Biochemist: Which face of the target does this binder cover? The target is a VOC family protein from Pseudomonadota, and the binder is a 74-residue minibinder.
Target sequence: MQQLEATKSGTPWLASRLLVPHLTVVDVVESKRFYQDAFGFELRFEDKPGAESQHVEMNYLGELILMFVPADVRGSDTRAPIDFIPPQQLTSYFYLYVDDVDQTFNNAIAAGGVGITEPYDSAWGDRFAIIVDPNGYHWGLAKSPKLSFE
Starting binder sequence: MKFTKEEIKKVADKYFSPRMAAYLALLLHRTFKTRNLSAEEIYEDYKNGGFFKSEEENEKFLKVLQELAEIDKQ

Structural biologist: A largely greasy one. The binder's second helix lies over target strands carrying Val114, Ile116 and Val132, and over Ile82. Its third helix and the loop after it cover a target loop containing Ile85, Pro86 and Pro87. Polar anchors sit around this: binder Arg30 forms a salt bridge with target Asp83, while Lys5, Arg19 and Arg35 hydrogen-bond to target backbone. Everything here, structures and binding effects alike, comes from computation and not from the bench.

Biochemist: Start with Arg35, in the loop after helix 2. It hydrogen-bonds to the backbone of target Asp83 and packs against Ile85. Could you give me your verdict on R35N: a help, a hindrance, or neither for binding the target?

Structural biologist: A hindrance, and a large one by prediction, so the starting design remains the current lead. Asn35 has no reliably modelled placement, so there are no new contacts to reason from. Asn is shorter and uncharged, but whether that is the cause stays open.

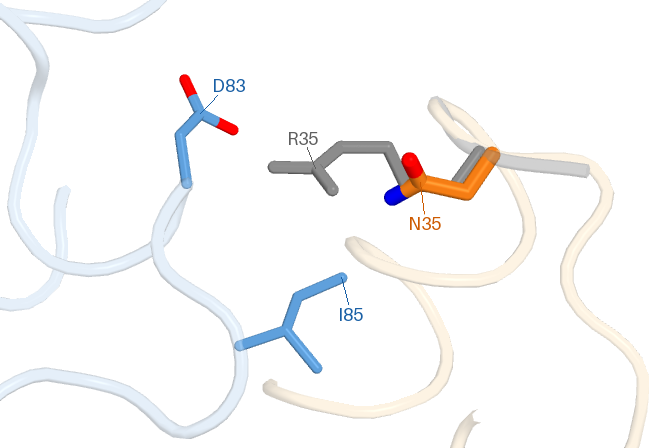
Close-up of R35N, old side chain gray and new one orange, laid onto the earlier pose beside the target's Asp83 and Ile85 in blue. Throughout, dashed lines are the polar contacts of just the one model drawn; the description keeps to bonds found in a majority of the models.

Biochemist: Same residue, same contacts, but now an acid. Does R35D leave binding intact?

Structural biologist: Yes, the predicted binding is essentially untouched, and the current lead stays. Asp35 itself has no lasting contact with the target, and the whole binder shifts. Lys5 and Lys9 now pack on target Val114 and Glu6 on Ile109, while Arg19 loses its hydrogen bond, Tyr23 leaves Ile116 and Leu27 leaves Pro87. Perhaps the gains offset the losses.

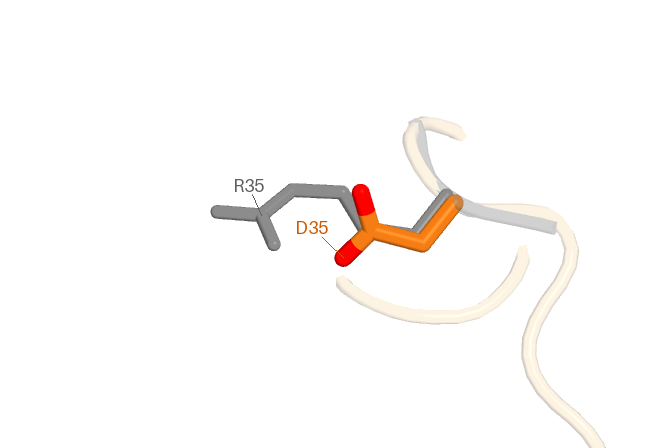
Close-up of R35D, with the old binder laid onto the new pose and no target residue near enough to be drawn.

Biochemist: Next, Phe51, in the loop after helix 3, which packs on target Pro86 and Pro87. Would you expect F51L to loosen this binder's hold on the target?

Structural biologist: Yes, it is predicted to loosen, so the mutation is dropped. Leu51 can't be placed with confidence. Leu is still greasy but lacks the flat aromatic ring, which may be what suits the two prolines.

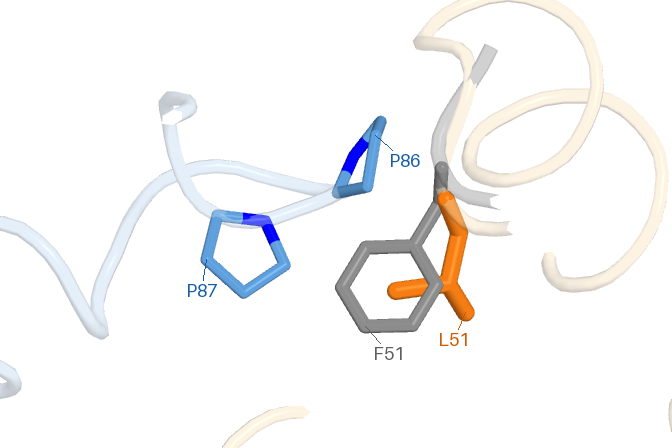
Close-up of F51L, laid onto the earlier pose beside the target's Pro86 and Pro87.

Biochemist: Arg19, on helix 2, hydrogen-bonds to the backbone of target Ile116 and packs on its side chain. Characterise the binding outcome of R19S.

Structural biologist: Improved binding, according to the predictions, and R19S is carried forward. Ser19 makes only slight contact with target Val114, Gly115 and Ile116, and the hydrogen bond from Lys5 to Gly112 disappears as well. On contacts alone this should look like a loss, so they don't explain the gain.

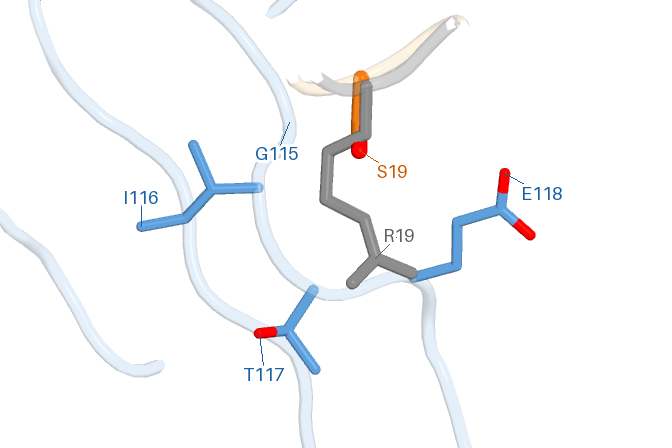
Close-up of R19S near the target's Gly115, Ile116, Thr117 and Glu118.

Biochemist: With Ser19 in place, consider Thr31, further along helix 2 and packed on target Ile85. Does T31I reduce how well the binder holds onto the target?

Structural biologist: Yes, the predicted hold is greatly reduced, and Thr31 stays. Ile31 has no dependable position in the model. Greasy Ile ought to suit Ile85, so the contacts leave this result unexplained.

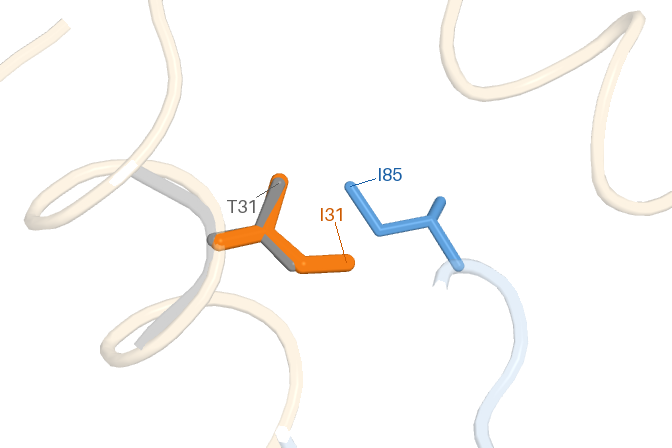
Close-up of T31I, laid onto the earlier pose beside the target's Ile85.

Biochemist: The next step combines T31I + D45L + I71L. Thr31 and Asp45, the latter on helix 3, both pack on target Ile85; Ile71, on helix 4, has no steady target contact. Is the combination deleterious to binding of the target?

Structural biologist: No; it is predicted to be advantageous, and all three mutations join the current lead. Ile31 and Leu45 both pack on Ile85, while Leu71 still touches nothing steadily. A greasier pair around Ile85 may help, but the step can't divide the credit. T31I alone did badly, so its effect seems to depend on its partners.

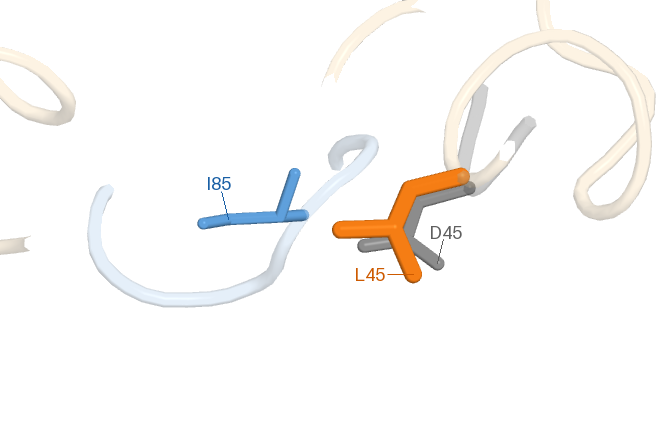
Close-up of D45L beside the target's Ile85.

Biochemist: Then test Leu45 by itself, packed as it is on Ile85. What is your verdict on L45A: a help, a hindrance, or neither?

Structural biologist: A hindrance in the predictions, so Leu45 is kept. Ala45 still packs on target Ile85, but it is a much smaller side chain and probably covers less of it.

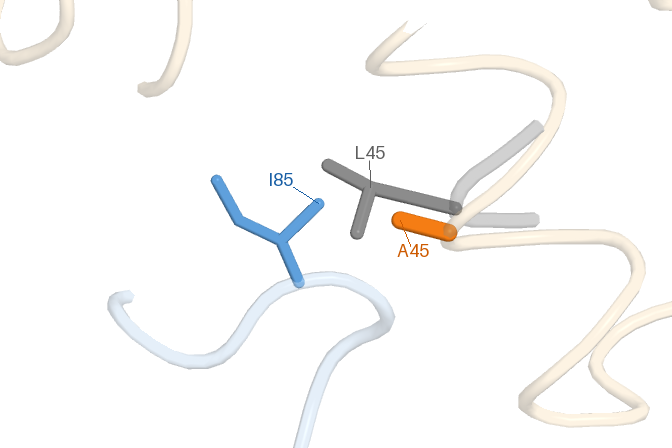
Close-up of L45A beside the target's Ile85.

Biochemist: Tyr23, in the middle of helix 2, packs on target Ile116 and Val132. Does Y23V leave binding intact?

Structural biologist: No, it is predicted to impair binding severely, and Tyr23 remains. Val23 only grazes Val114 and Ile116. It is greasy but small and has no ring, so it likely leaves much of that patch uncovered.

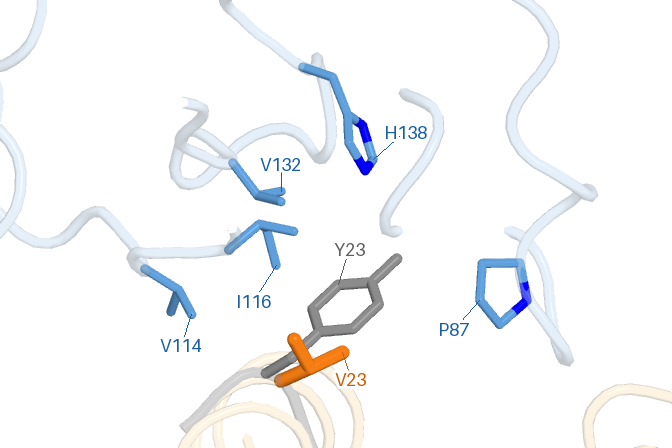
Close-up of Y23V near the target's Pro87, Val114, Ile116, Val132 and His138.

Biochemist: Another combination: L26F + L45I + Y46W. Leu26, on helix 2, packs on target Ile82 and Val114; Leu45 on Ile85; and Tyr46, on helix 3, on Ile85, Pro86 and Pro87. Would you expect it to loosen the binder's hold?

Structural biologist: Yes, the modelled hold loosens badly, and none of the three is kept. Phe26 actually gains neighbours, touching Ile82, Gly113, Val114, Val132 and Pro134. Ile45 stays on Ile85, while Trp46 keeps the prolines but loses Ile85. More contacts at one position evidently don't guarantee a better prediction, and this step can't say which mutation does the harm.

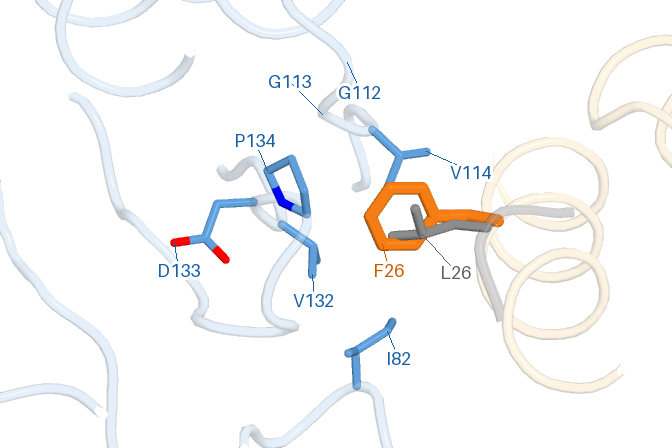
Close-up of L26F near the target's Ile82, Gly112, Gly113, Val114, Val132, Asp133 and Pro134.

Biochemist: Ala39, on helix 3, has no steady contact with the target. Characterise the binding outcome of A39V.

Structural biologist: Unchanged binding, as far as the predictions go, so the current lead stands. Val39 doesn't reach the target either, which fits the lack of effect.

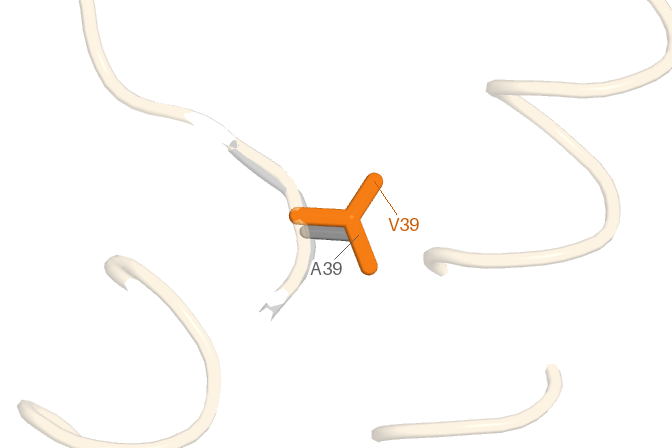
Close-up of A39V, with no target residue near enough to be drawn.

Biochemist: Back to position 31, where Ile31 now packs on target Ile85. Does I31K reduce how well the binder holds on?

Structural biologist: Yes, the hold is predicted to drop sharply, and Ile31 stays. Lys31 finds no trustworthy placement. A charged side chain is probably a poor match for greasy Ile85.

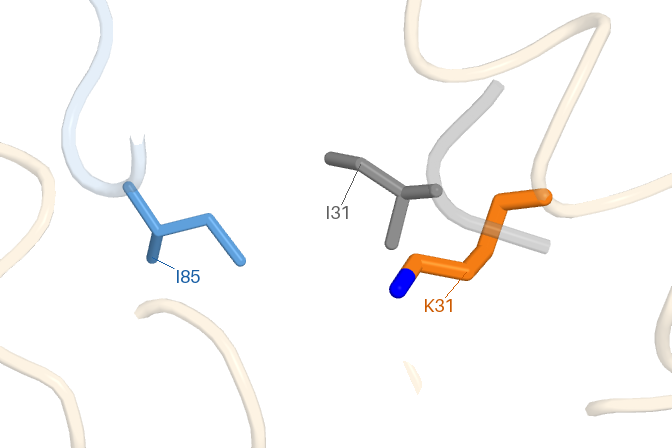
Close-up of I31K beside the target's Ile85.

Biochemist: Leu27, on helix 2, packs on target Pro87 in the current lead. Is L27Y deleterious to binding?

Structural biologist: No; it is computed to be advantageous, and Tyr27 is carried forward. It packs on target Pro81, Ile82 and Pro87 and hydrogen-bonds to the backbone of Pro81. Nearby, Tyr23 gains Pro87 and His138, and Leu26 gains Val132. A larger aromatic side chain with a polar hydroxyl plausibly suits this mixed spot.

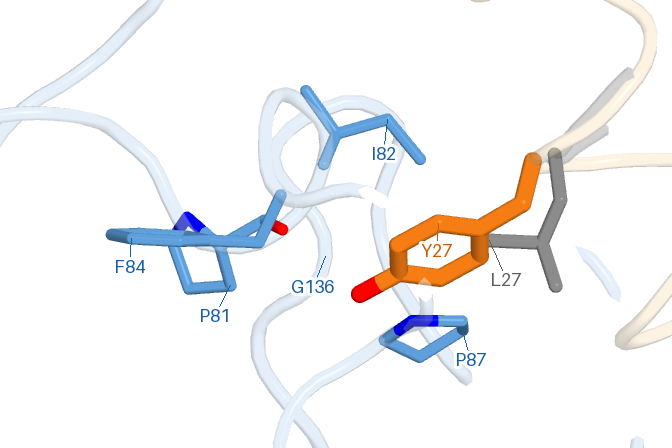
Close-up of L27Y near the target's Pro81, Ile82, Phe84, Pro87 and Gly136.

Biochemist: Now Tyr46 singly, packed on Ile85, Pro86 and Pro87. Is Y46W a help, a hindrance, or neither?

Structural biologist: A hindrance, and a severe one by prediction, so Tyr46 stays. Trp46 touches only Ile85, and the binder shifts, costing Tyr27 its hydrogen bond and its packing on Pro81. Trp is aromatic too, so its greater bulk may be what fits poorly.

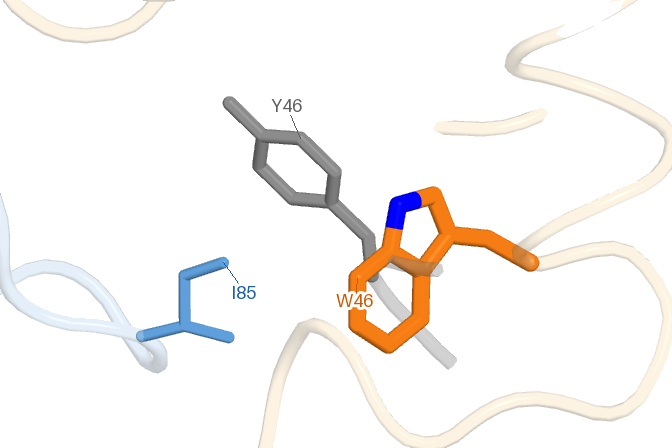
Close-up of Y46W, with the old binder laid onto the new pose, beside the target's Ile85.

Biochemist: Three at once on helix 2: A22N + L26N + Y27R. Ala22 lightly touches target Val114 and Gly115, Leu26 packs on Ile82, Val114 and Val132, and Tyr27 has the contacts you just described. Does this leave binding intact?

Structural biologist: No, the predictions show it heavily impaired, and the current lead is unchanged. None of the three new side chains can be placed confidently. Putting polar and charged groups against a greasy surface is a likely cause, though the share of each mutation is unknown.

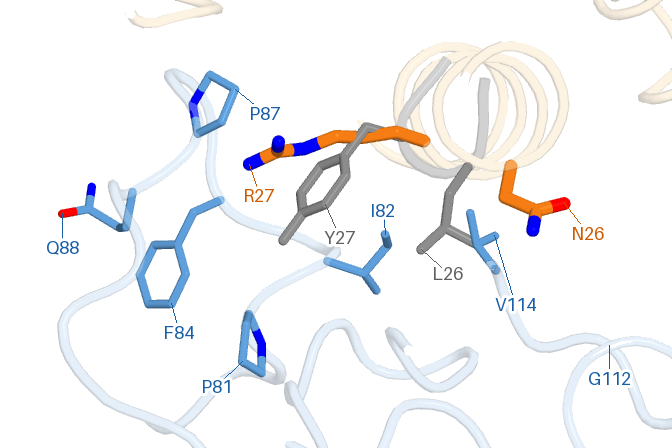
Close-up of Y27R and L26N near the target's Pro81, Ile82, Phe84, Pro87, Gln88, Gly112 and Val114.

Biochemist: Lys5, on helix 1, again hydrogen-bonds to the backbone of target Gly112. Would you expect K5R to loosen the hold?

Structural biologist: No, the predicted hold is about the same, so Lys5 stays. Arg5 makes the same hydrogen bond and carries the same positive charge, which fits the result.

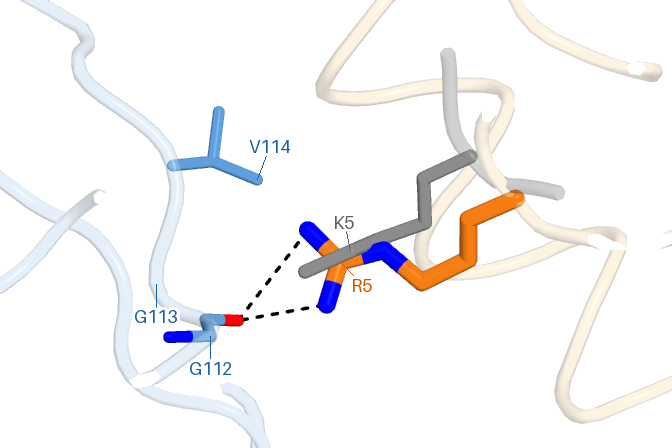
Close-up of K5R near the target's Gly112, Gly113 and Val114.

Biochemist: Leu26 alone, then, on Ile82, Val114 and Val132. Characterise the binding outcome of L26I.

Structural biologist: Strongly impaired binding, by prediction, and Leu26 is retained. Ile26 keeps all three contacts and adds Pro134, so the loss isn't visible at the site itself. The binder shifts, however, and Tyr23 loses Val132 and His138. The change in side-chain shape may be enough to disturb the fit.

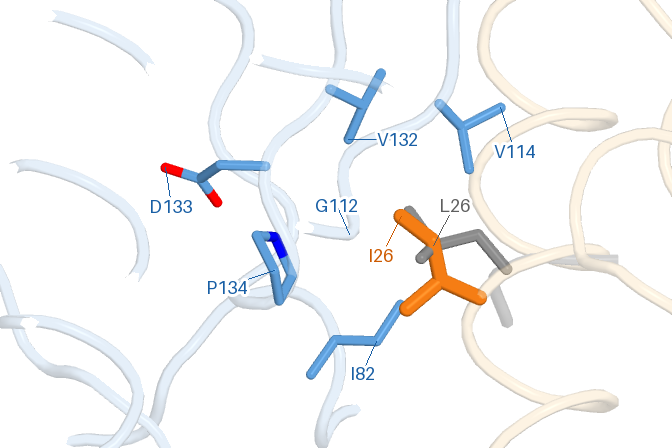
Close-up of L26I near the target's Ile82, Gly112, Val114, Val132, Asp133 and Pro134.

Biochemist: So where does that leave the design?

Structural biologist: The overall best is the lead carrying R19S, T31I, D45L, I71L and L27Y, predicted to bind far better than the starting design. Whether it really binds is unknown.
Final binder sequence: MKFTKEEIKKVADKYFSPSMAAYLALYLHRIFKTRNLSAEEIYELYKNGGFFKSEEENEKFLKVLQELAELDKQ

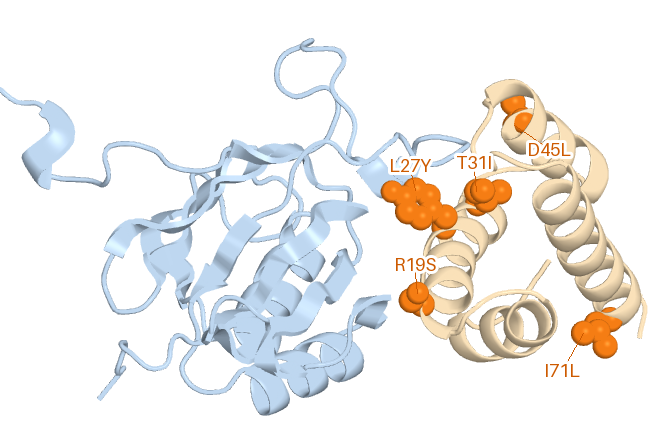
The whole final complex, target pale blue and binder pale orange, with the side chains that differ from the start as orange spheres.

Biochemist: What does this target want from a binder, then?

Structural biologist: The predictions favor a greasy, closely fitted core on helix 2. Keep Tyr at 23, where small Val fails, and Leu at 26, where even Ile does badly. Tyr at 27 beats Leu, covering Pro81, Ile82 and Pro87 while making a backbone hydrogen bond.

Around target Ile85, they favor Ile31 together with Leu45. Ile31 fared badly without its partner changes, Lys31 is strongly disfavored, and Ala45 is too small. Against the proline loop, keep Phe51 over Leu and Tyr46 over the bulkier Trp.

At the edges, position 5 accepts Lys or Arg, and Ser19 is preferred to Arg for reasons the contacts don't show. Arg35 is the safer choice: Asn is strongly disfavored, and Asp holds level only in a shifted pose. Arg30 keeps its salt bridge with Asp83 throughout the final model, but no mutation tests it. Above all, avoid polar or charged replacements in the greasy core, and don't judge a mutation by its number of contacts alone.